# Fitting a nanobody to a RelE/ParE family toxin

The chemical problem at this site is to cover exposed hydrophobic side chains while accommodating the charged groups and backbone beside them. The target is a type II toxin-antitoxin system RelE/ParE family toxin from Oxalobacteraceae, and it presents a leucine-rich helix, a more polar strand surface and a C-terminal tail. All structures and outcomes here come from prediction, and none has been measured.

Target sequence: MARLVVLKSAAADFKELRSDFQARHAAAPCEQFTSDFRQLFADLKAYPDGGAPIEAARDLGLDVRQRLCHDIRVVYHHDRAHGIVYIRMFLPTRRDFLSHLTARILRPDF

Starting nanobody: DVQLVESGGGLVQAGGSLRLSCAASGFTVSTSFMYWGRQAPGKGREWVSGIAGPEGITAYASSVKGRFTISRDNAKNTLYLQMNNLKPEDTALYYCAKGEHWYTPYPDYWGQGTQVTVSS

The two are predicted to dock like this:
Amino acid sequence: MARLVVLKSAAADFKELRSDFQARHAAAPCEQFTSDFRQLFADLKAYPDGGAPIEAARDLGLDVRQRLCHDIRVVYHHDRAHGIVYIRMFLPTRRDFLSHLTARILRPDF
Amino acid sequence: DVQLVESGGGLVQAGGSLRLSCAASGFTVSTSFMYWGRQAPGKGREWVSGIAGPEGITAYASSVKGRFTISRDNAKNTLYLQMNNLKPEDTALYYCAKGEHWYTPYPDYWGQGTQVTVSS
Repeated sequence: MARLVVLKSAAADFKELRSDFQARHAAAPCEQFTSDFRQLFADLKAYPDGGAPIEAARDLGLDVRQRLCHDIRVVYHHDRAHGIVYIRMFLPTRRDFLSHLTARILRPDF
Repeated sequence: DVQLVESGGGLVQAGGSLRLSCAASGFTVSTSFMYWGRQAPGKGREWVSGIAGPEGITAYASSVKGRFTISRDNAKNTLYLQMNNLKPEDTALYYCAKGEHWYTPYPDYWGQGTQVTVSS
């Protein structure tokens, strides 16, 4: 089982996306949304290499994988040496992936 | 051992230009996440620009976009910041920084910095 680490900026992404979903949907769909993401996180711990590699991110020198859930891209890295899954970003699939990943990565907290 | 050594700062009149250099050792600049930051007197640290990946993809703070250009010379293992149309508010200690991994949000290594002073 890998350990799951959700970076601070990714946690903020998810909180915003969940809040937006809750504003537009009844209780039962909101419960399903929460349950589906809980299952996705459990799957990542059990099968950290199960997400699809993102080939376009290789232009940035990144070993990045994704999972999709409710039209949201979960962007992560599996540190095999330490058994850690780092979740870096949650992004709606309609958004330009590379521009958002680039902005997230090239502007660290100072 | 990672080392970052900045140079090229100085006193310049408003509207002028400077090019900062960051000589790197202990790692390869072309395969790293490299940044410029600055700290003005009495203010916190501010991100200025970043460059990463084999293609050299770049980003800039809105306050410097169009005036500053980040670049690197892989043969010299050196990072540059070309600063044009300088303004008094650009006065700061400028430092380069290196990220260890894309998934950690804070630079792991910092240079000591080079002073830029822009007179009006």

Numbering is sequential along each chain, with no antibody scheme. Target residues are always labelled as such, and the rest belong to the binder.

In the starting model, F33, Y35, W47, I57 and A59 gather around the target helix, with Y35 and W47 hydrogen bonding to its backbone. R45, Y95, P107 and W110 surround target F110 in the tail, while W102 and Y103 reach the strands. Each round is compared with the parent, meaning the best design so far.

## Round 1: E55->N + P105->M

The predicted effect of E55->N + P105->M is neutral, so the parent stays. In CDR2, either residue at 55 only grazes target D59. In CDR3, methionine keeps proline's backbone hydrogen bond to target D109 and adds contact with target L7 and K8, without evident benefit.

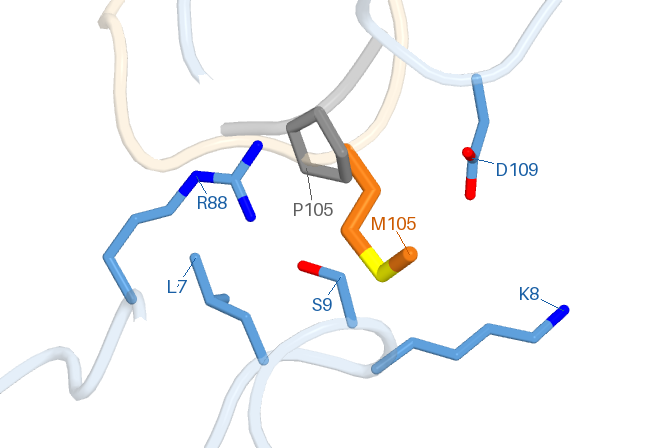
P105->M is shown near target L7, K8 and D109, with the old side chain gray, the new one orange and target residues blue. Each close-up shows one of several predicted models, with close polar atoms joined by dashes; the description keeps to bonds found in a majority of the models.

## Round 2: G50->W + W102->K

G50->W + W102->K gives a predicted loss, and the variant cannot be placed reliably. The parent's CDR3 tryptophan lies against target L62, V64, H77, R88 and I105, a broad surface that lysine probably covers poorly. Bulk at CDR2 position 50 could also crowd target L106.

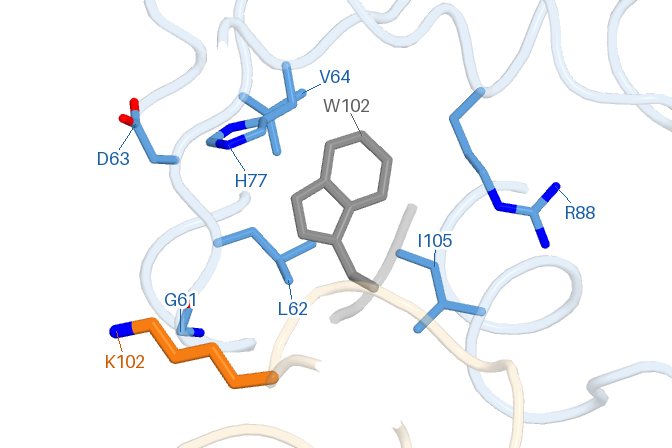
W102->K is laid onto the parent's pose, among target L62, V64, H77, R88 and I105.

## Round 3: F33->Y

F33->Y makes no predicted difference and is not kept. With its added hydroxyl, this CDR1 ring trades target L62 and I105 for target L106. Elsewhere, W102 exchanges packing against target R88 for target D63, and P105 picks up target L7. The exchanges appear to balance.

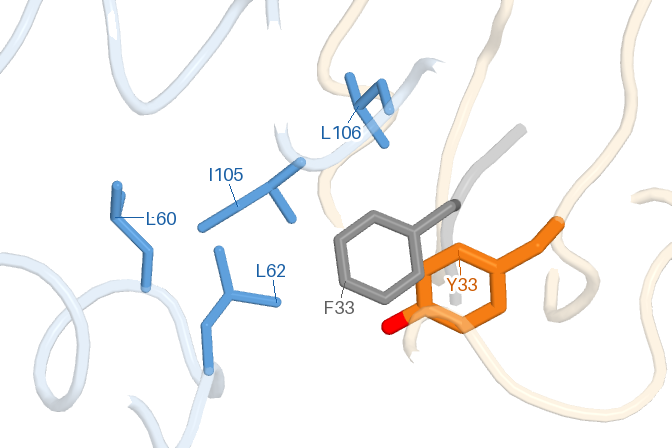
F33->Y is shown with target L60, L62, I105 and L106.

## Round 4: P105->G

P105->G brings a predicted gain and becomes the parent. The backbone hydrogen bond to target D109 is present before and after, so the contacts do not explain the result. Glycine permits backbone angles that other residues disfavor, which may let CDR3 make that bond with less strain.

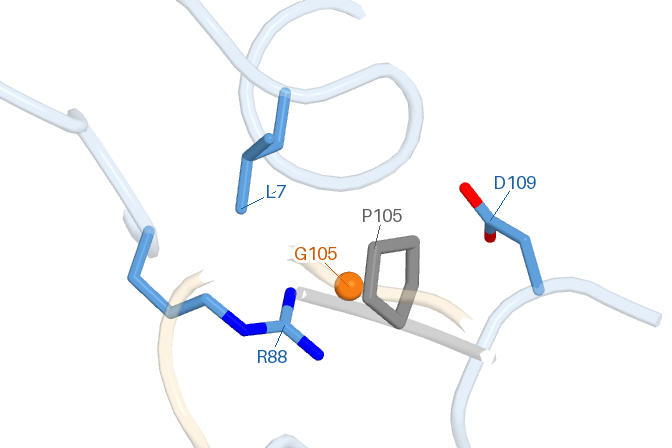
P105->G appears beside target L7, R88 and D109.

## Round 5: I57->W + W102->D

For I57->W + W102->D, the predicted effect is negative, and no dependable complex emerges. Aspartate puts a small, charged group where the indole covers target L62, V64 and I105, a plausible desolvation cost. Tryptophan may also be too large where I57, in CDR2, meets target T102 and L106.

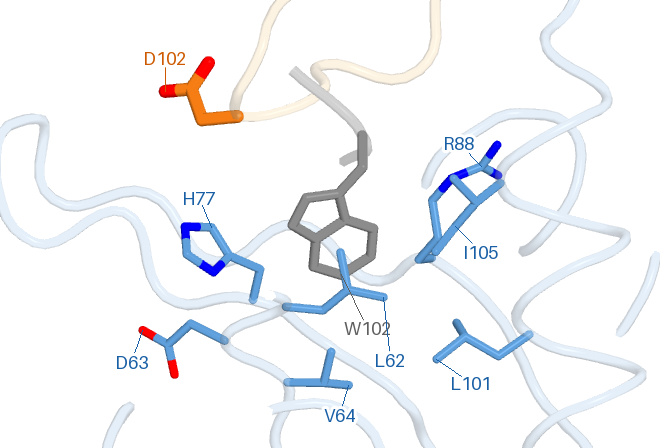
W102->D is overlaid on the parent's pose, near target L62, V64, H77 and I105.

## Round 6: Y106->K

Y106->K leaves the prediction about level, and the parent keeps its tyrosine. Both residues at this CDR3 position merely brush target P108 and D109. Lysine gains no evident salt bridge, despite the acid nearby.

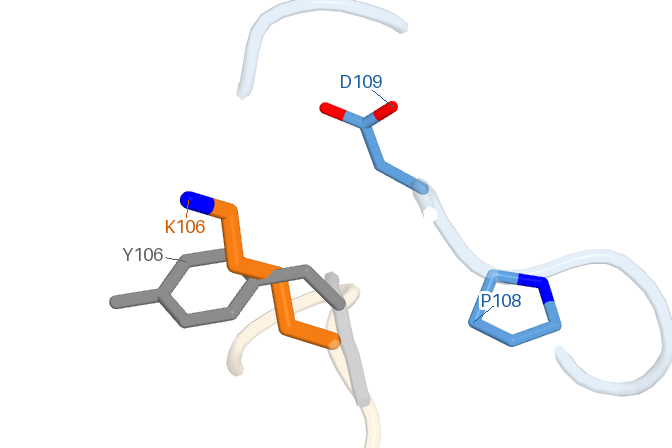
Y106->K is shown next to target P108 and D109.

## Round 7: Y35->E + W102->I

Y35->E + W102->I produces a large predicted loss, with no trustworthy placement. In the parent's CDR1, Y35 donates a hydrogen bond to the backbone of target I105 and rests against target L106, P108 and F110. Charged glutamate offers neither the donor nor the ring, and isoleucine lacks the breadth of W102. Either change could be responsible.

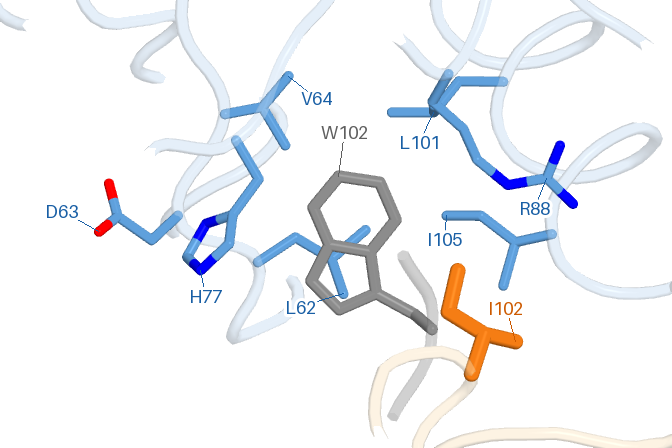
W102->I is superimposed on the parent's pose, with target L62, V64, H77 and R88.

## Round 8: Y35->F + Y103->F

The pair Y35->F + Y103->F comes out as a predicted loss, and the binding geometry becomes uncertain. Both rings survive, but their hydroxyls go. That removes the group linking Y35 to the backbone of target I105, a likely cost, although an effect at Y103, beside target H77 and Y86, cannot be excluded.

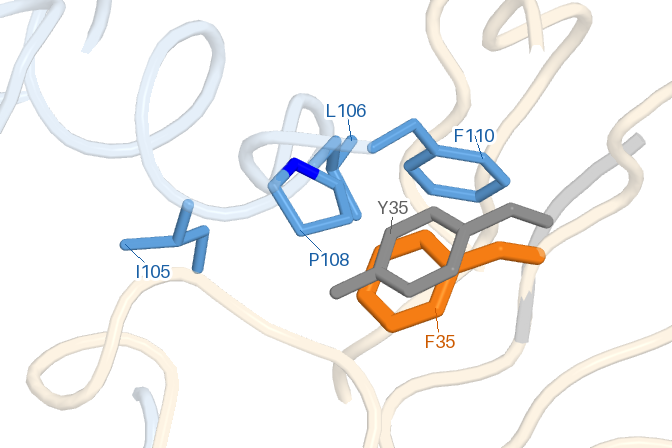
Y35->F is drawn with target I105, L106, P108 and F110.

## Round 9: I51->M + Y103->W

With I51->M + Y103->W, the predicted effect is neutral and the parent stands. CDR2 position 51 remains at the fringe of target L106, while F33 gains contact with target L62. Tryptophan meets target H77 and Y86 as tyrosine does, suggesting room for a larger aromatic here.

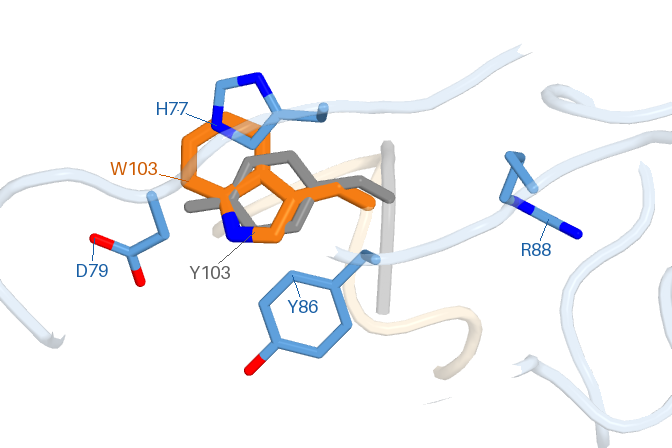
Y103->W is shown against target H77, D79, Y86 and R88.

## Round 10: I51->Y + T104->M

I51->Y + T104->M leads to a predicted loss and an unreliable model of the complex. In the parent, I51 hardly reaches target L106, and T104 in CDR3 only skims target L7. Such light contacts explain little, though larger side chains might disturb the loops themselves.

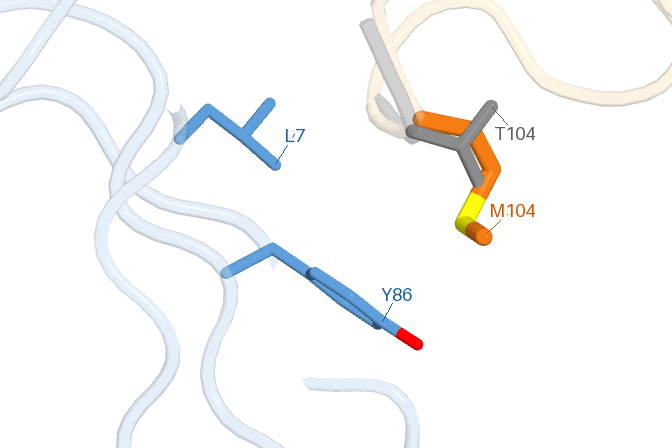
T104->M appears near target L7 and Y86.

## Round 11: F33->L + G99->L

The predicted effect of F33->L + G99->L is positive, and both changes carry forward. L33 keeps the contact with target I105, while CDR3 position 99 has no consistent target partner before or after. The contacts leave the gain unexplained. A better aliphatic fit at 33 and a more ordered CDR3 are both possible.

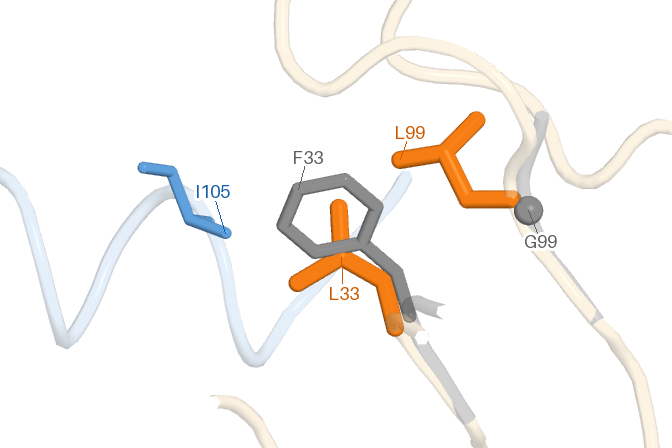
F33->L + G99->L is shown with target I105.

## Round 12: G105->N + P107->I

G105->N + P107->I registers a predicted loss. Asparagine hydrogen bonds to target R88 and D109, replacing glycine's backbone-to-backbone link with the latter. Isoleucine retains proline's contacts with target P108 and F110, but Y106 slips off target D109. Loop shape may matter more here than added polar contacts.

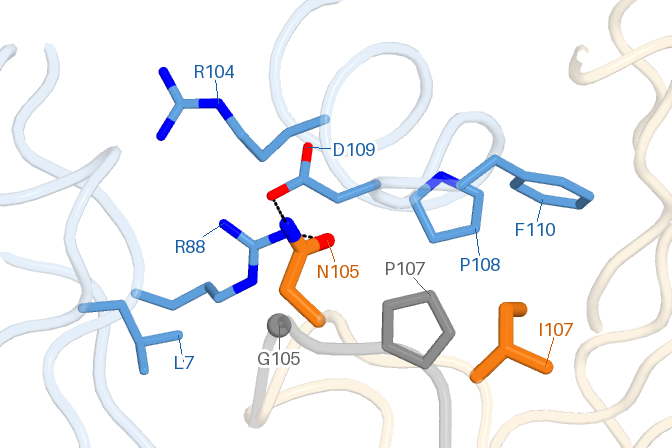
G105->N + P107->I is drawn beside target R88, P108, D109 and F110.

## Round 13: T104->L + P107->R

For T104->L + P107->R, the predicted effect is strongly negative, leaving no credible docked arrangement. P107 normally sits against target P108 and F110, a nonpolar setting that probably suits arginine badly. Leucine could also disrupt the contact T104 makes with target Y86 in this parent.

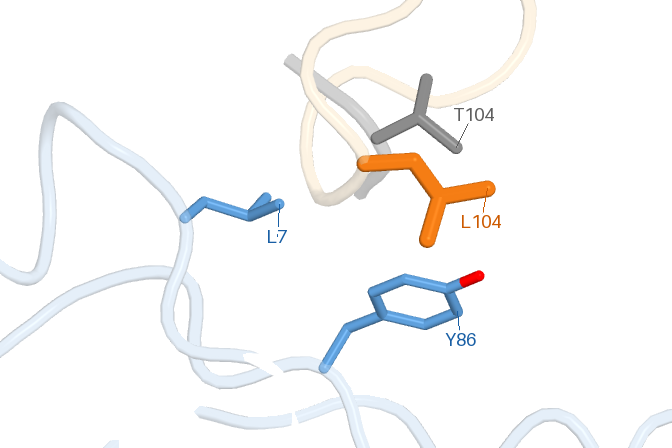
T104->L is shown alongside target L7 and Y86.

## Round 14: A52->M + Y106->K

A52->M + Y106->K yields a large predicted gain and becomes the parent. In CDR2, alanine reaches only target L106, whereas the long, flexible methionine spans target T102, I105 and L106 on the helix. Lysine touches target D109 more lightly than tyrosine does. Since Y106->K alone is neutral on an earlier parent, methionine's added coverage is the likelier cause.

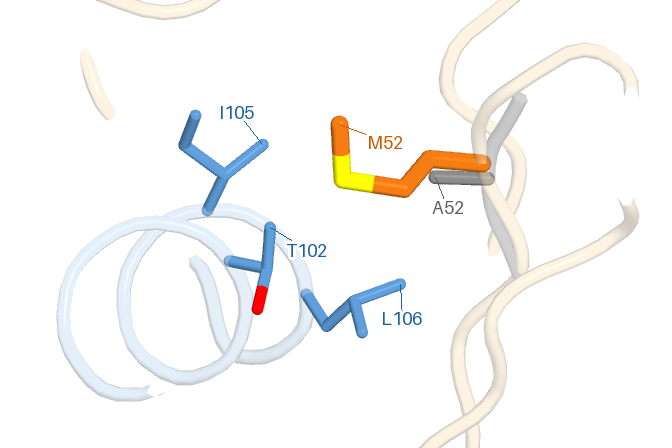
A52->M appears with target T102, I105 and L106.

## Round 15: I57->P + W102->F

I57->P + W102->F results in a large predicted loss. Phenylalanine holds on to target L62 and I105 but gives up target V64, H77 and R88, including the backbone hydrogen bond. Proline sits closer to target T102 and L106, while M52 loses target T102. The smaller ring seems insufficient, though proline may also distort CDR2.

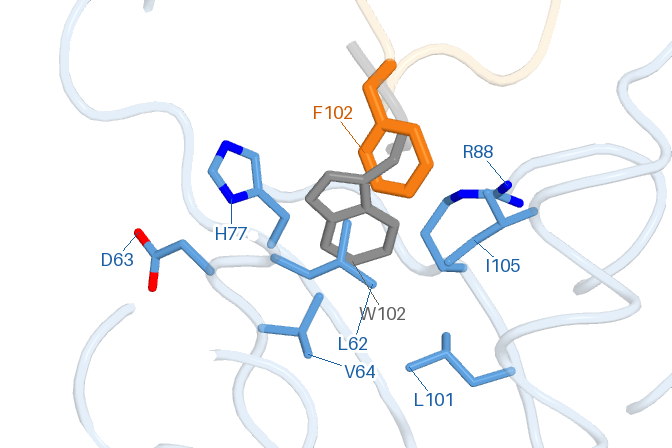
W102->F is shown among target L62, V64, H77, R88 and I105.

## Round 16: Y103->N + P107->Y

The predicted effect of Y103->N + P107->Y is sharply negative, and the nanobody's position is unresolved. Asparagine removes the ring lying against target H77 and Y86. Tyrosine adds bulk where compact proline meets target P108 and F110, so both patches may suffer.

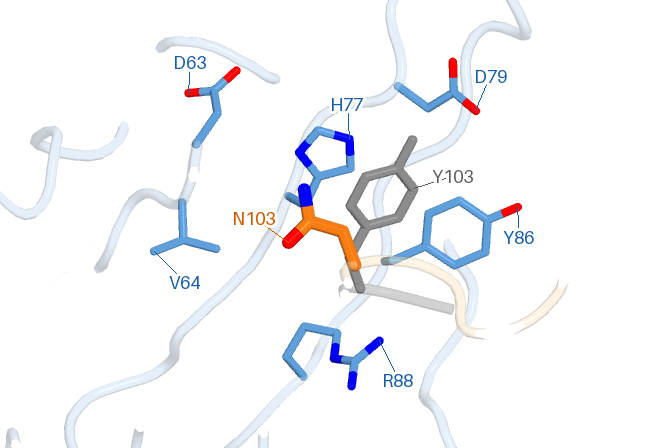
Y103->N is drawn near target H77, D79, Y86 and R88.

## Round 17: W102->K

On its own, W102->K causes a large predicted loss. Lysine touches target L62 and hydrogen bonds to the backbone of target G61, but abandons tryptophan's other partners. The disturbance spreads: Y35 loses its bond to target I105 and its contact with target L106, and W47 leaves target F110. New contacts from W47, I57 and L99 do not compensate. This single change isolates the importance of W102, which seems to help seat the whole interface.

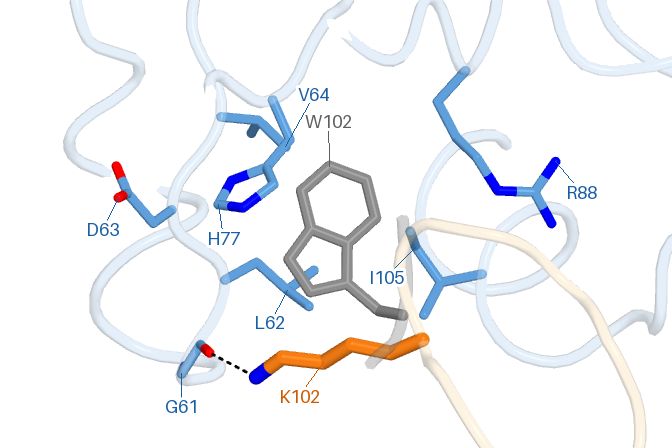
W102->K is shown with target G61, L62, V64, H77 and R88.

## Round 18: I51->V + Y103->E

I51->V + Y103->E has a strongly negative predicted effect. Position 51 stays peripheral, and M52 gains target L60. Glutamate keeps target H77 but leaves target Y86 for target L62 and a hydrogen bond to the backbone of target D63. Lost aromatic packing is a reasonable explanation, although valine's share is unknown.

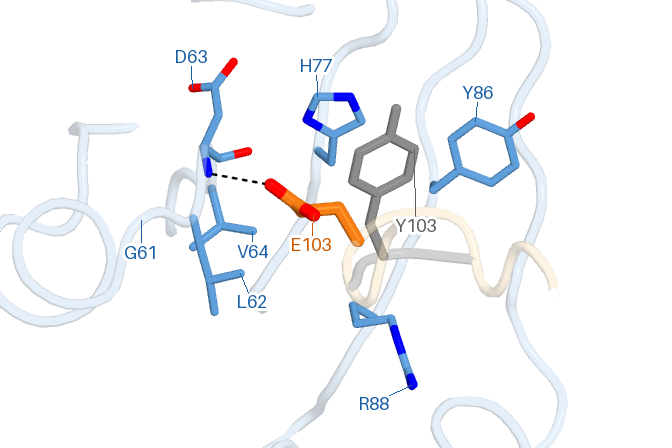
Y103->E appears beside target L62, D63, H77 and Y86.

## Round 19: I57->F + Y103->T

With I57->F + Y103->T comes a large predicted loss. Phenylalanine settles against target L60 and T102, and threonine still meets target H77 and Y86, so the contacts offer no clear reason. Threonine may cover those partners less fully than a ring, or phenylalanine may strain CDR2.

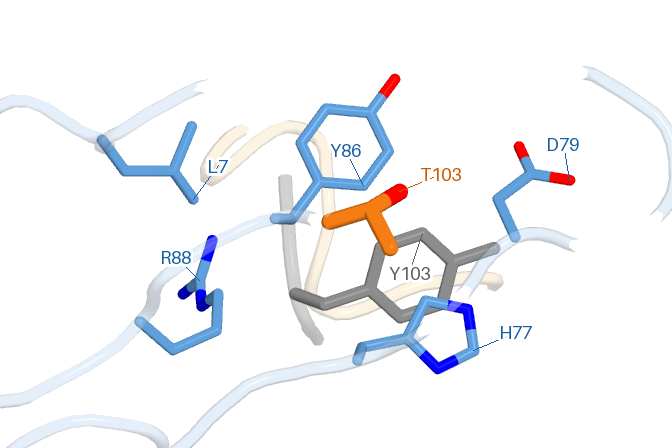
Y103->T is shown near target H77, D79 and Y86.

## What this target wants from a binder

The best design is the round 14 variant, F33->L + A52->M + G99->L + P105->G + Y106->K. It shows a large predicted gain over the start, and its interface is modelled with confidence.

Final sequence: DVQLVESGGGLVQAGGSLRLSCAASGFTVSTSLMYWGRQAPGKGREWVSGIMGPEGITAYASSVKGRFTISRDNAKNTLYLQMNNLKPEDTALYYCAKLEHWYTGKPDYWGQGTQVTVSS

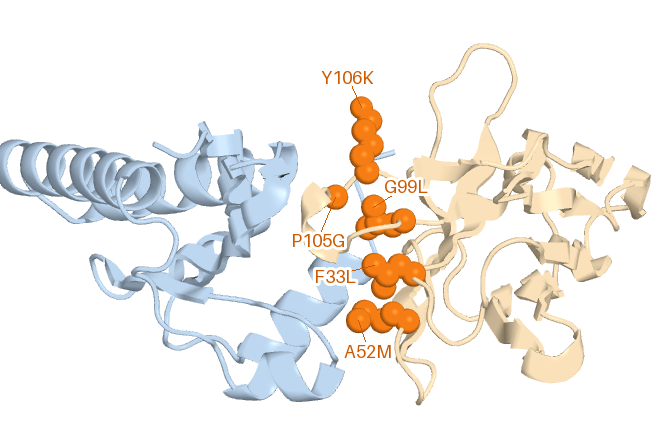
The whole final complex has the target in pale blue, the binder in pale orange and side chains that differ from the start as orange spheres.

The predictions favor broad aromatic residues over the target's strands and neighboring loop. The clearest case is W102, which bridges target L62, V64, H77, R88 and I105. Every variant replacing it fares worse. Beside it, position 103 accepts tyrosine or tryptophan against target H77 and Y86. Small polar or acidic replacements there accompany large predicted losses, though always with a second change.

Along the target helix, the models favor nonpolar coverage combined with hydrogen bonds to the backbone. That means methionine at 52, leucine or an aromatic at 33, and Y35 and W47 bonding to target I105 and L106 respectively. Keeping the Y35 hydroxyl is the safer choice.

At the tail, they favor glycine at 105, paired with the backbone of target D109, and proline at 107 against target P108 and F110. Framework residues R45, W47, Y95 and W110 also enclose target F110, but no round varies them. Positions 55 and 106 appear tolerant of the changes tried.

The changes to avoid, on these predictions, are those that shrink the aromatic anchors, put charge against nonpolar patches or replace P107. A new hydrogen bond is not enough to justify a change, since several variants gain one and still show a predicted loss.